The binder covers a largely hydrophobic stretch of helix, with charged residues along one side and a neighbouring strand, on an SMI1/KNR4 family protein from Enterobacterales. It is a nanobody, numbered sequentially rather than by an antibody scheme. All structures and binding effects here are computed, and only experiments could confirm them.

Target sequence: MPVSCGNGLAENQIRDLEKNFSLSFPDDYKDFLSRYNGFVVKQPDFCEFDYDSVDDGAIAFYALFGYGISNRNDELVYQNNEYLDEIDFISNAFIIGSDPGGNYFVLVCEGEKKGVYYWDRTHLHSEDDLQKFDINAENVSGPLYKFSDNFYDFFERLVINTLSAGMKLYRDL

Starting nanobody: DVQLQASGGGSVQAGGSLRLSCVASQNDIDKYVMGWYRQVPGSQRERVALIAQEIIIYAGSVEGRFTISRDNAKNSIYLQMNNLKPEDSAVYYCRAYYDDEYWGQGTQVTVSS

The predicted pose of the binder on its target:
Amino acid sequence: MPVSCGNGLAENQIRDLEKNFSLSFPDDYKDFLSRYNGFVVKQPDFCEFDYDSVDDGAIAFYALFGYGISNRNDELVYQNNEYLDEIDFISNAFIIGSDPGGNYFVLVCEGEKKGVYYWDRTHLHSEDDLQKFDINAENVSGPLYKFSDNFYDFFERLVINTLSAGMKLYRDL
Amino acid sequence: DVQLQASGGGSVQAGGSLRLSCVASQNDIDKYVMGWYRQVPGSQRERVALIAQEIIIYAGSVEGRFTISRDNAKNSIYLQMNNLKPEDSAVYYCRAYYDDEYWGQGTQVTVSS
């Protein structure tokens, strides 16, 4: 399973991102950006997370986005400019990645709700018996399900699932 | 089943260095997520460092001071620990994960001020 990453960001590029969105990124997410700057599965719907808060027991993964990469569908600034305002009821939120179906992974950078969330923006799980979301939607947007308390717990699970699926990493973003 | 043998712990002064080693019983360790965890009595084990192929993840508290590496020919991972601090004192465990998780016995690291 081919996975693409970038070459990593310099500290000033990370500070520019933080300033642009008025956020303070947690150290583990900054380390990810500095080392990889994106983590994109080449074939959509190919990687899954085990996840017990949905009826299927799994959710799909496509990408962690990168800064300044050429494909805007995988680019951090483009994706946040397009969709972050749909969750403006959440303080300190930043969209960090997606599934293949228009749902997103959201990092809450600080505060009581700090962590990584799966945002069911398309209401994919609205008919599930399990409705154990952690952040209610305040508009027509879908709810958010907490995935982990920090970015590295999320990224470890991602690496386990991609490695088990035969991941091969390429620095070609 | 994978058996893991951790070694290299000991006592050092703050600012010192240690190198931990973990030898696996299996020959194909690069299919595993390998790593180092540490535990202080009364606390849960915390992640120190992971390695999976070319992906390396460090805990923020050890970034820039610790280096994880893998030697597939020796079926081993290592943790080079530099500029050690008293808060690094713990039992260090190696772990291998693929479809189940496997733990080594711990090796004690003690850093005196």

At the start, Ile55 of the binder's CDR2 lies against target Tyr36, Phe39, Phe155 and Leu169, and binder Ile57 meets target Tyr152 and Phe155. In the framework, Arg47 forms salt bridges with target Asp153 and Glu156.

The first candidate, Val33Ala with Tyr97Trp, is expected to enhance affinity. In CDR1, alanine gives up most of valine's contact with target Ile160, while the larger ring in CDR3 stays against that residue and binder Leu50 joins it. Binder Gln53 gains a hydrogen bond to the backbone of target Leu169, and binder Glu54 a salt bridge to target Arg171, although binder Tyr58 eases away from target Arg35. The nanobody may be settling closer to the strand. Both replacements are carried forward.

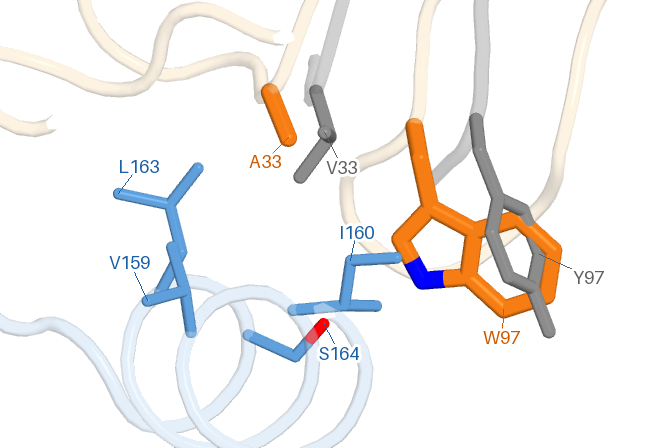
Val33Ala and Tyr97Trp near target Ile160 and Leu163, with old side chains gray, new ones orange and target residues blue. Only one of the repeated predictions is pictured each time, with dashes for its possible hydrogen bonds; some don't hold up in repeat predictions, and the text doesn't count them.

Trp97Phe with Asp99Gln is expected to leave affinity about the same, and neither is adopted. Phenylalanine still rests on target Ile160, though binder Leu50 no longer does, and CDR3 position 99 only grazes target Ser164 whether charged or neutral. A smaller aromatic ring appears adequate at position 97.

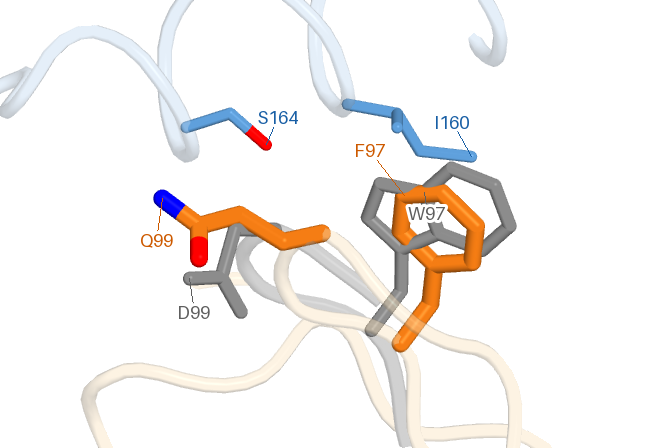
Trp97Phe and Asp99Gln beside target Ile160 and Ser164.

Combining Ile55Met and Ile57Trp is expected to reduce affinity. Methionine reaches the same hydrophobic residues as isoleucine, and tryptophan adds target Val159, while binder Leu50 loses target Ile160. The contacts explain little here, although compact, branched side chains may fit this part of CDR2 better. Both isoleucines stay.

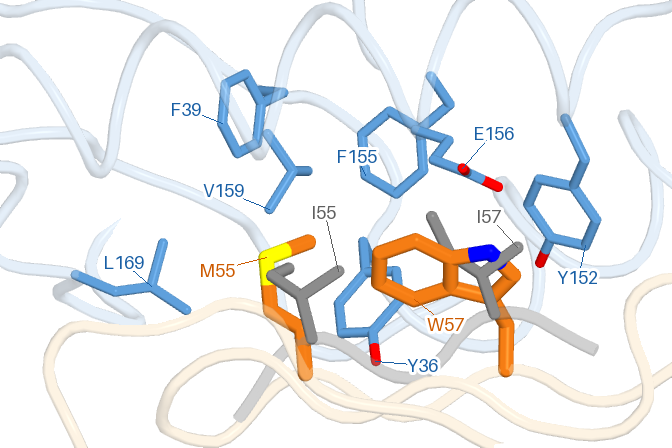
Ile55Met and Ile57Trp among target Tyr36, Phe39, Tyr152 and Phe155.

With Lys31Phe, Tyr32Phe and Glu54Met, a large enhancement of affinity is expected. Met54 trades the salt bridge for packing along target Leu169, Tyr170 and Arg171, and makes a backbone hydrogen bond to target Tyr36. In CDR1, Phe31 lies on target Gly166, whereas lysine only brushed target Leu163; position 32 remains peripheral. Binder Ala52 now meets target Leu163, and binder Ala33 takes over from Tyr98 in making a backbone hydrogen bond to target Ser164. Covering the strand and adjacent loop with nonpolar side chains plausibly outweighs some lost packing by binder Leu50 and Ile57, though no single replacement can be credited. This becomes the best design so far.

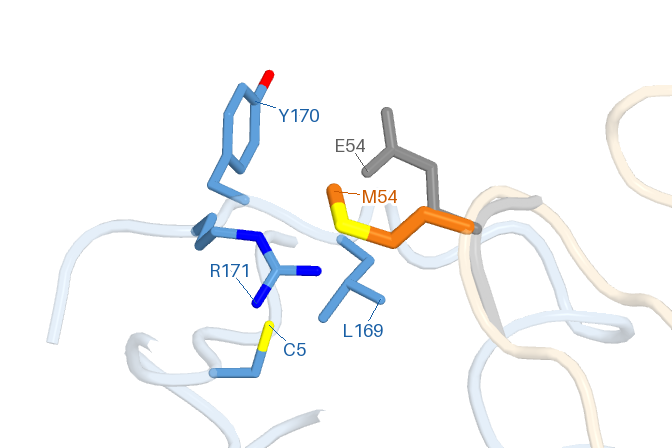
Glu54Met alongside target Leu169, Tyr170 and Arg171.

Leu50Ala with Ala52Pro is expected to reduce affinity sharply and is discarded. No reliable complex is obtained, so the new contacts are unknown. Shortening Leu50 would remove its packing against target Glu156, and proline could distort the CDR2 backbone where alanine meets target Leu163.

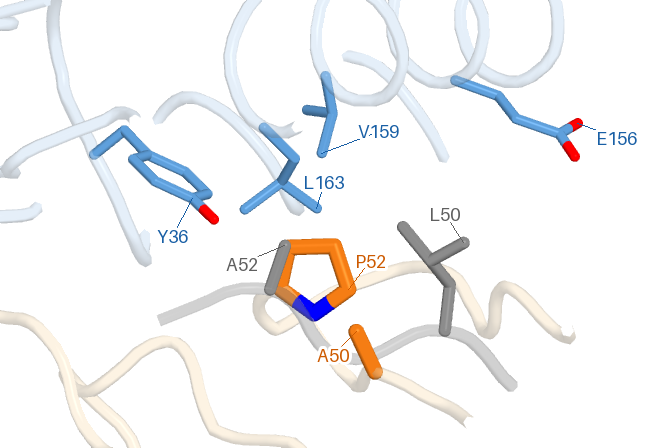
Leu50Ala and Ala52Pro with target Glu156, Val159 and Leu163.

A candidate carrying Phe31Tyr, Phe32Gln and Ile55Trp is expected to reduce affinity greatly. It cannot be placed on the target with confidence and is dropped. Ile55 is already surrounded by target Tyr36, Phe39, Phe155, Val159, Leu163 and Leu169, so tryptophan may be too large, although the more polar CDR1 could also contribute.

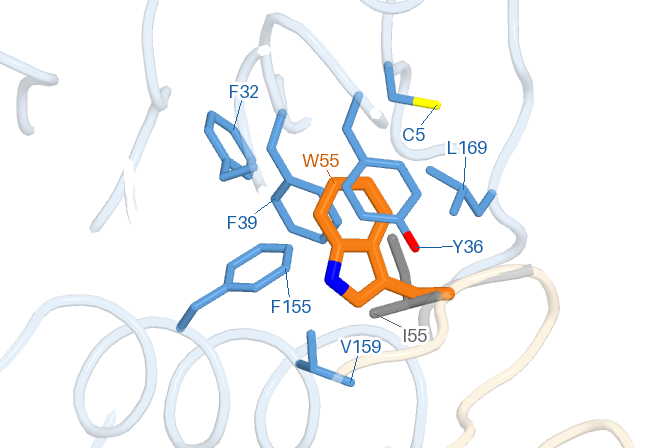
Ile55Trp, laid onto the earlier design's pose, among target Tyr36, Phe39, Phe155 and Leu169.

For Phe31Ser with Gln53Lys, the expectation is much reduced affinity. Serine loses the ring's contact with target Gly166. Lysine still lies against target Leu163 but lacks glutamine's hydrogen bonds to the backbone of target Met167 and Leu169. An amide can both donate and accept such bonds, whereas lysine only donates. The backbone hydrogen bonds of binder Ala33 and Met54 also disappear, and the pair is not kept.

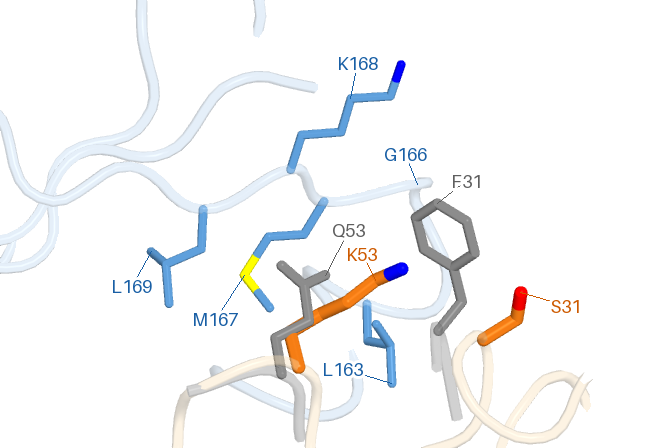
Phe31Ser and Gln53Lys near target Gly166, Met167 and Leu169.

Ile55Phe and Trp97His together are expected to reduce affinity substantially. Phenylalanine keeps most of isoleucine's partners, exchanging target Leu163 for Met167, and histidine remains on target Ile160. However, binder Gln53 loses its hydrogen bond to target Leu169, and binder Ala33 its bond to target Ser164. A ring at position 55 may displace its neighbours, and histidine offers a less hydrophobic cover than tryptophan. Neither is retained.

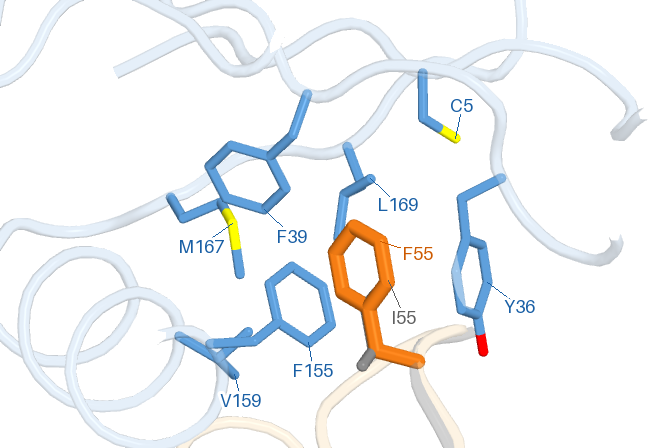
Ile55Phe among target Tyr36, Phe39, Phe155 and Met167.

Pairing Gln53Ser with Ile57Leu is expected to cause a large reduction in affinity. Leucine preserves the contacts with target Tyr152 and Phe155 and adds Glu156, but serine hardly reaches the target and makes no hydrogen bonds to its strand. That loss, shared with Lys53, is the likelier cause, though it is not isolated. The best design so far is unchanged.

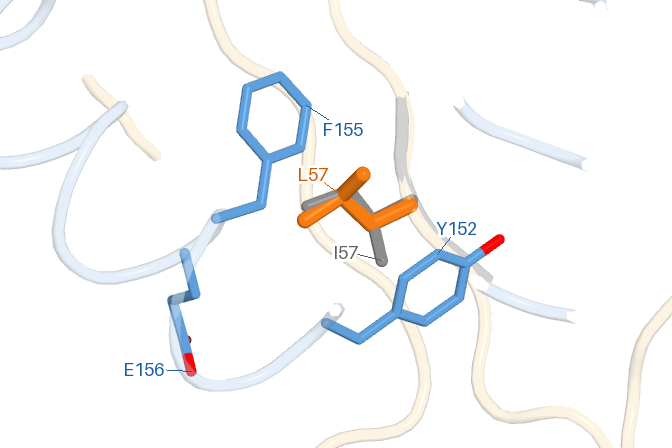
Ile57Leu beside target Tyr152, Phe155 and Glu156.

The combination of Phe32Leu, Ala52Glu and Tyr98Phe is expected to reduce affinity severely and is set aside. Its binding geometry is uncertain. Binder Phe32 and Tyr98 only skim target Ser164, so suspicion falls on glutamate, which would put bulk and charge where alanine sits against hydrophobic target Leu163.

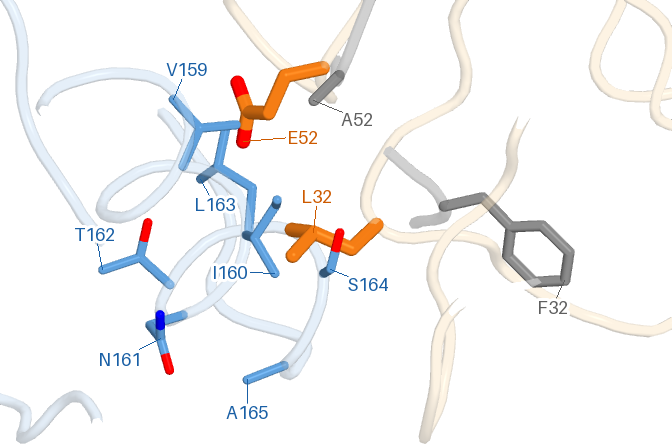
Ala52Glu and Phe32Leu, laid onto the earlier design's pose, near target Leu163 and Ser164.

Introducing Ile56Met, Ile57His and Trp97His is expected to reduce affinity strongly. Without a dependable model of the complex, the reason is tentative: histidines would bring polar rings to positions that cover target Tyr152, Phe155 and Ile160. Binder Ile56 bonds to target Tyr36 through its backbone, which methionine could in principle also do. None is carried forward.

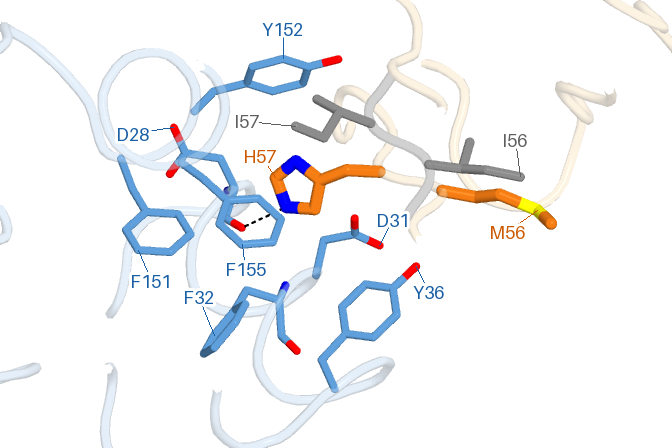
Ile56Met and Ile57His with target Tyr36, Tyr152 and Phe155.

With Phe31Val and Leu50Tyr, affinity is expected to be greatly reduced. Tyrosine keeps leucine's contact with target Glu156 and adds Val159, but valine fails to cover target Gly166. The backbone hydrogen bond to target Ser164 shifts from binder Ala33 back to Tyr98. Ala33 also loses this bond in the Ser31 candidate, suggesting that the phenyl ring helps position CDR1. Phe31 and Leu50 remain.

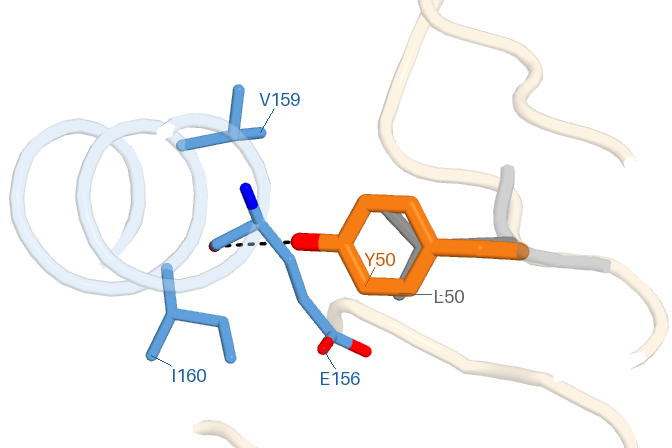
Leu50Tyr next to target Glu156, Val159 and Ile160.

Ala33Val with Ala52Leu is expected to reduce affinity by a wide margin, and both alanines are kept. No convincing bound arrangement emerges. The alanines lie close to target Ser164 and Leu163, where larger side chains may not fit. Valine is accommodated in the starting design, so any crowding probably involves Leu52 or the replacements adopted since.

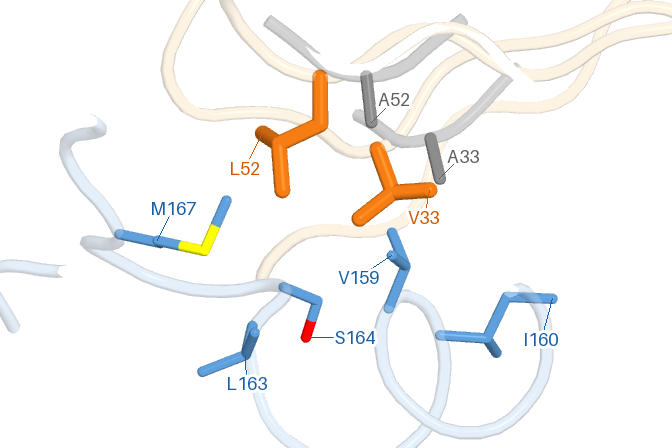
Ala33Val and Ala52Leu near target Ile160, Leu163 and Ser164.

The adjacent CDR2 replacements Ile56Val, Ile57Val and Tyr58Leu are expected to reduce affinity and are not adopted. The valines preserve the backbone hydrogen bond to target Tyr36 and the packing against target Tyr152 and Phe155, while leucine loses tyrosine's faint contact with target Arg35 and Tyr152. The contacts change little; smaller side chains may simply bury less surface.

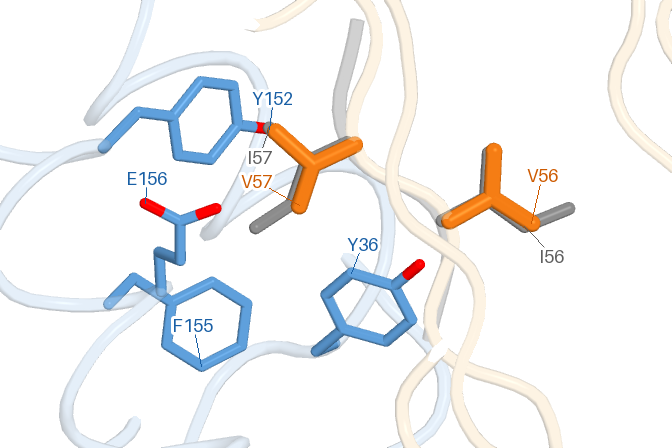
Ile56Val and Ile57Val beside target Tyr36, Tyr152 and Phe155.

For Phe32Tyr with Ile55Val, reduced affinity is expected. Position 32 stays at the margin, but valine no longer packs against target Phe39, Val159 or Leu169, and binder Met54 loses its backbone hydrogen bond to target Tyr36. Valine, one carbon smaller, seems to underfill the site. The pair is not taken up.

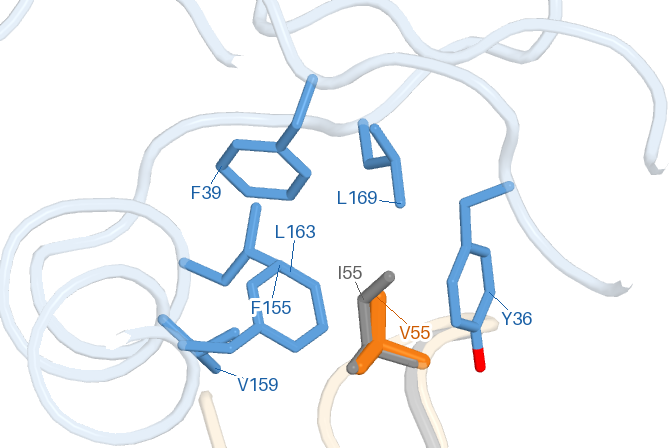
Ile55Val among target Tyr36, Phe39, Val159 and Leu169.

The best design overall carries Lys31Phe, Tyr32Phe, Val33Ala, Glu54Met and Tyr97Trp. Together they are expected to enhance affinity greatly over the start, and the interface is predicted with confidence.

Final nanobody: DVQLQASGGGSVQAGGSLRLSCVASQNDIDFFAMGWYRQVPGSQRERVALIAQMIIIYAGSVEGRFTISRDNAKNSIYLQMNNLKPEDSAVYYCRAWYDDEYWGQGTQVTVSS

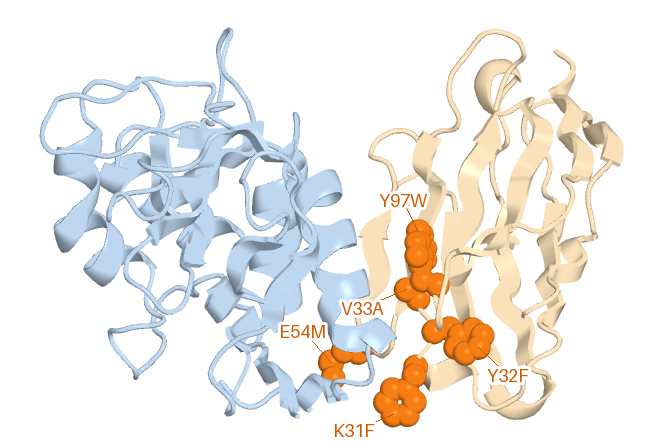
The final complex, with the target pale blue, the binder pale orange and side chains that differ from the start as orange spheres.

Against this target, the predictions favor an interface centred on CDR2: isoleucine at 55 to fill the hydrophobic site around target Tyr36 and Phe155, isoleucine at 57 against target Tyr152, glutamine at 53 to hydrogen-bond with the strand backbone, and methionine at 54 to lie along that strand. Around this core they favor phenylalanine at 31 over target Gly166, alanines at 33 and 52 where the helix comes close, and tryptophan or phenylalanine at 97 on target Ile160. Binder Tyr37, Arg47 and Leu50 meet target Glu156, though the first two are never varied.

The predictions disfavor candidates that resize Ile55, remove the amide at 53, shrink Phe31, put bulk, charge or proline at 52, or bring histidine onto the hydrophobic surface. Because replacements are always made in groups, each of these preferences is an inference.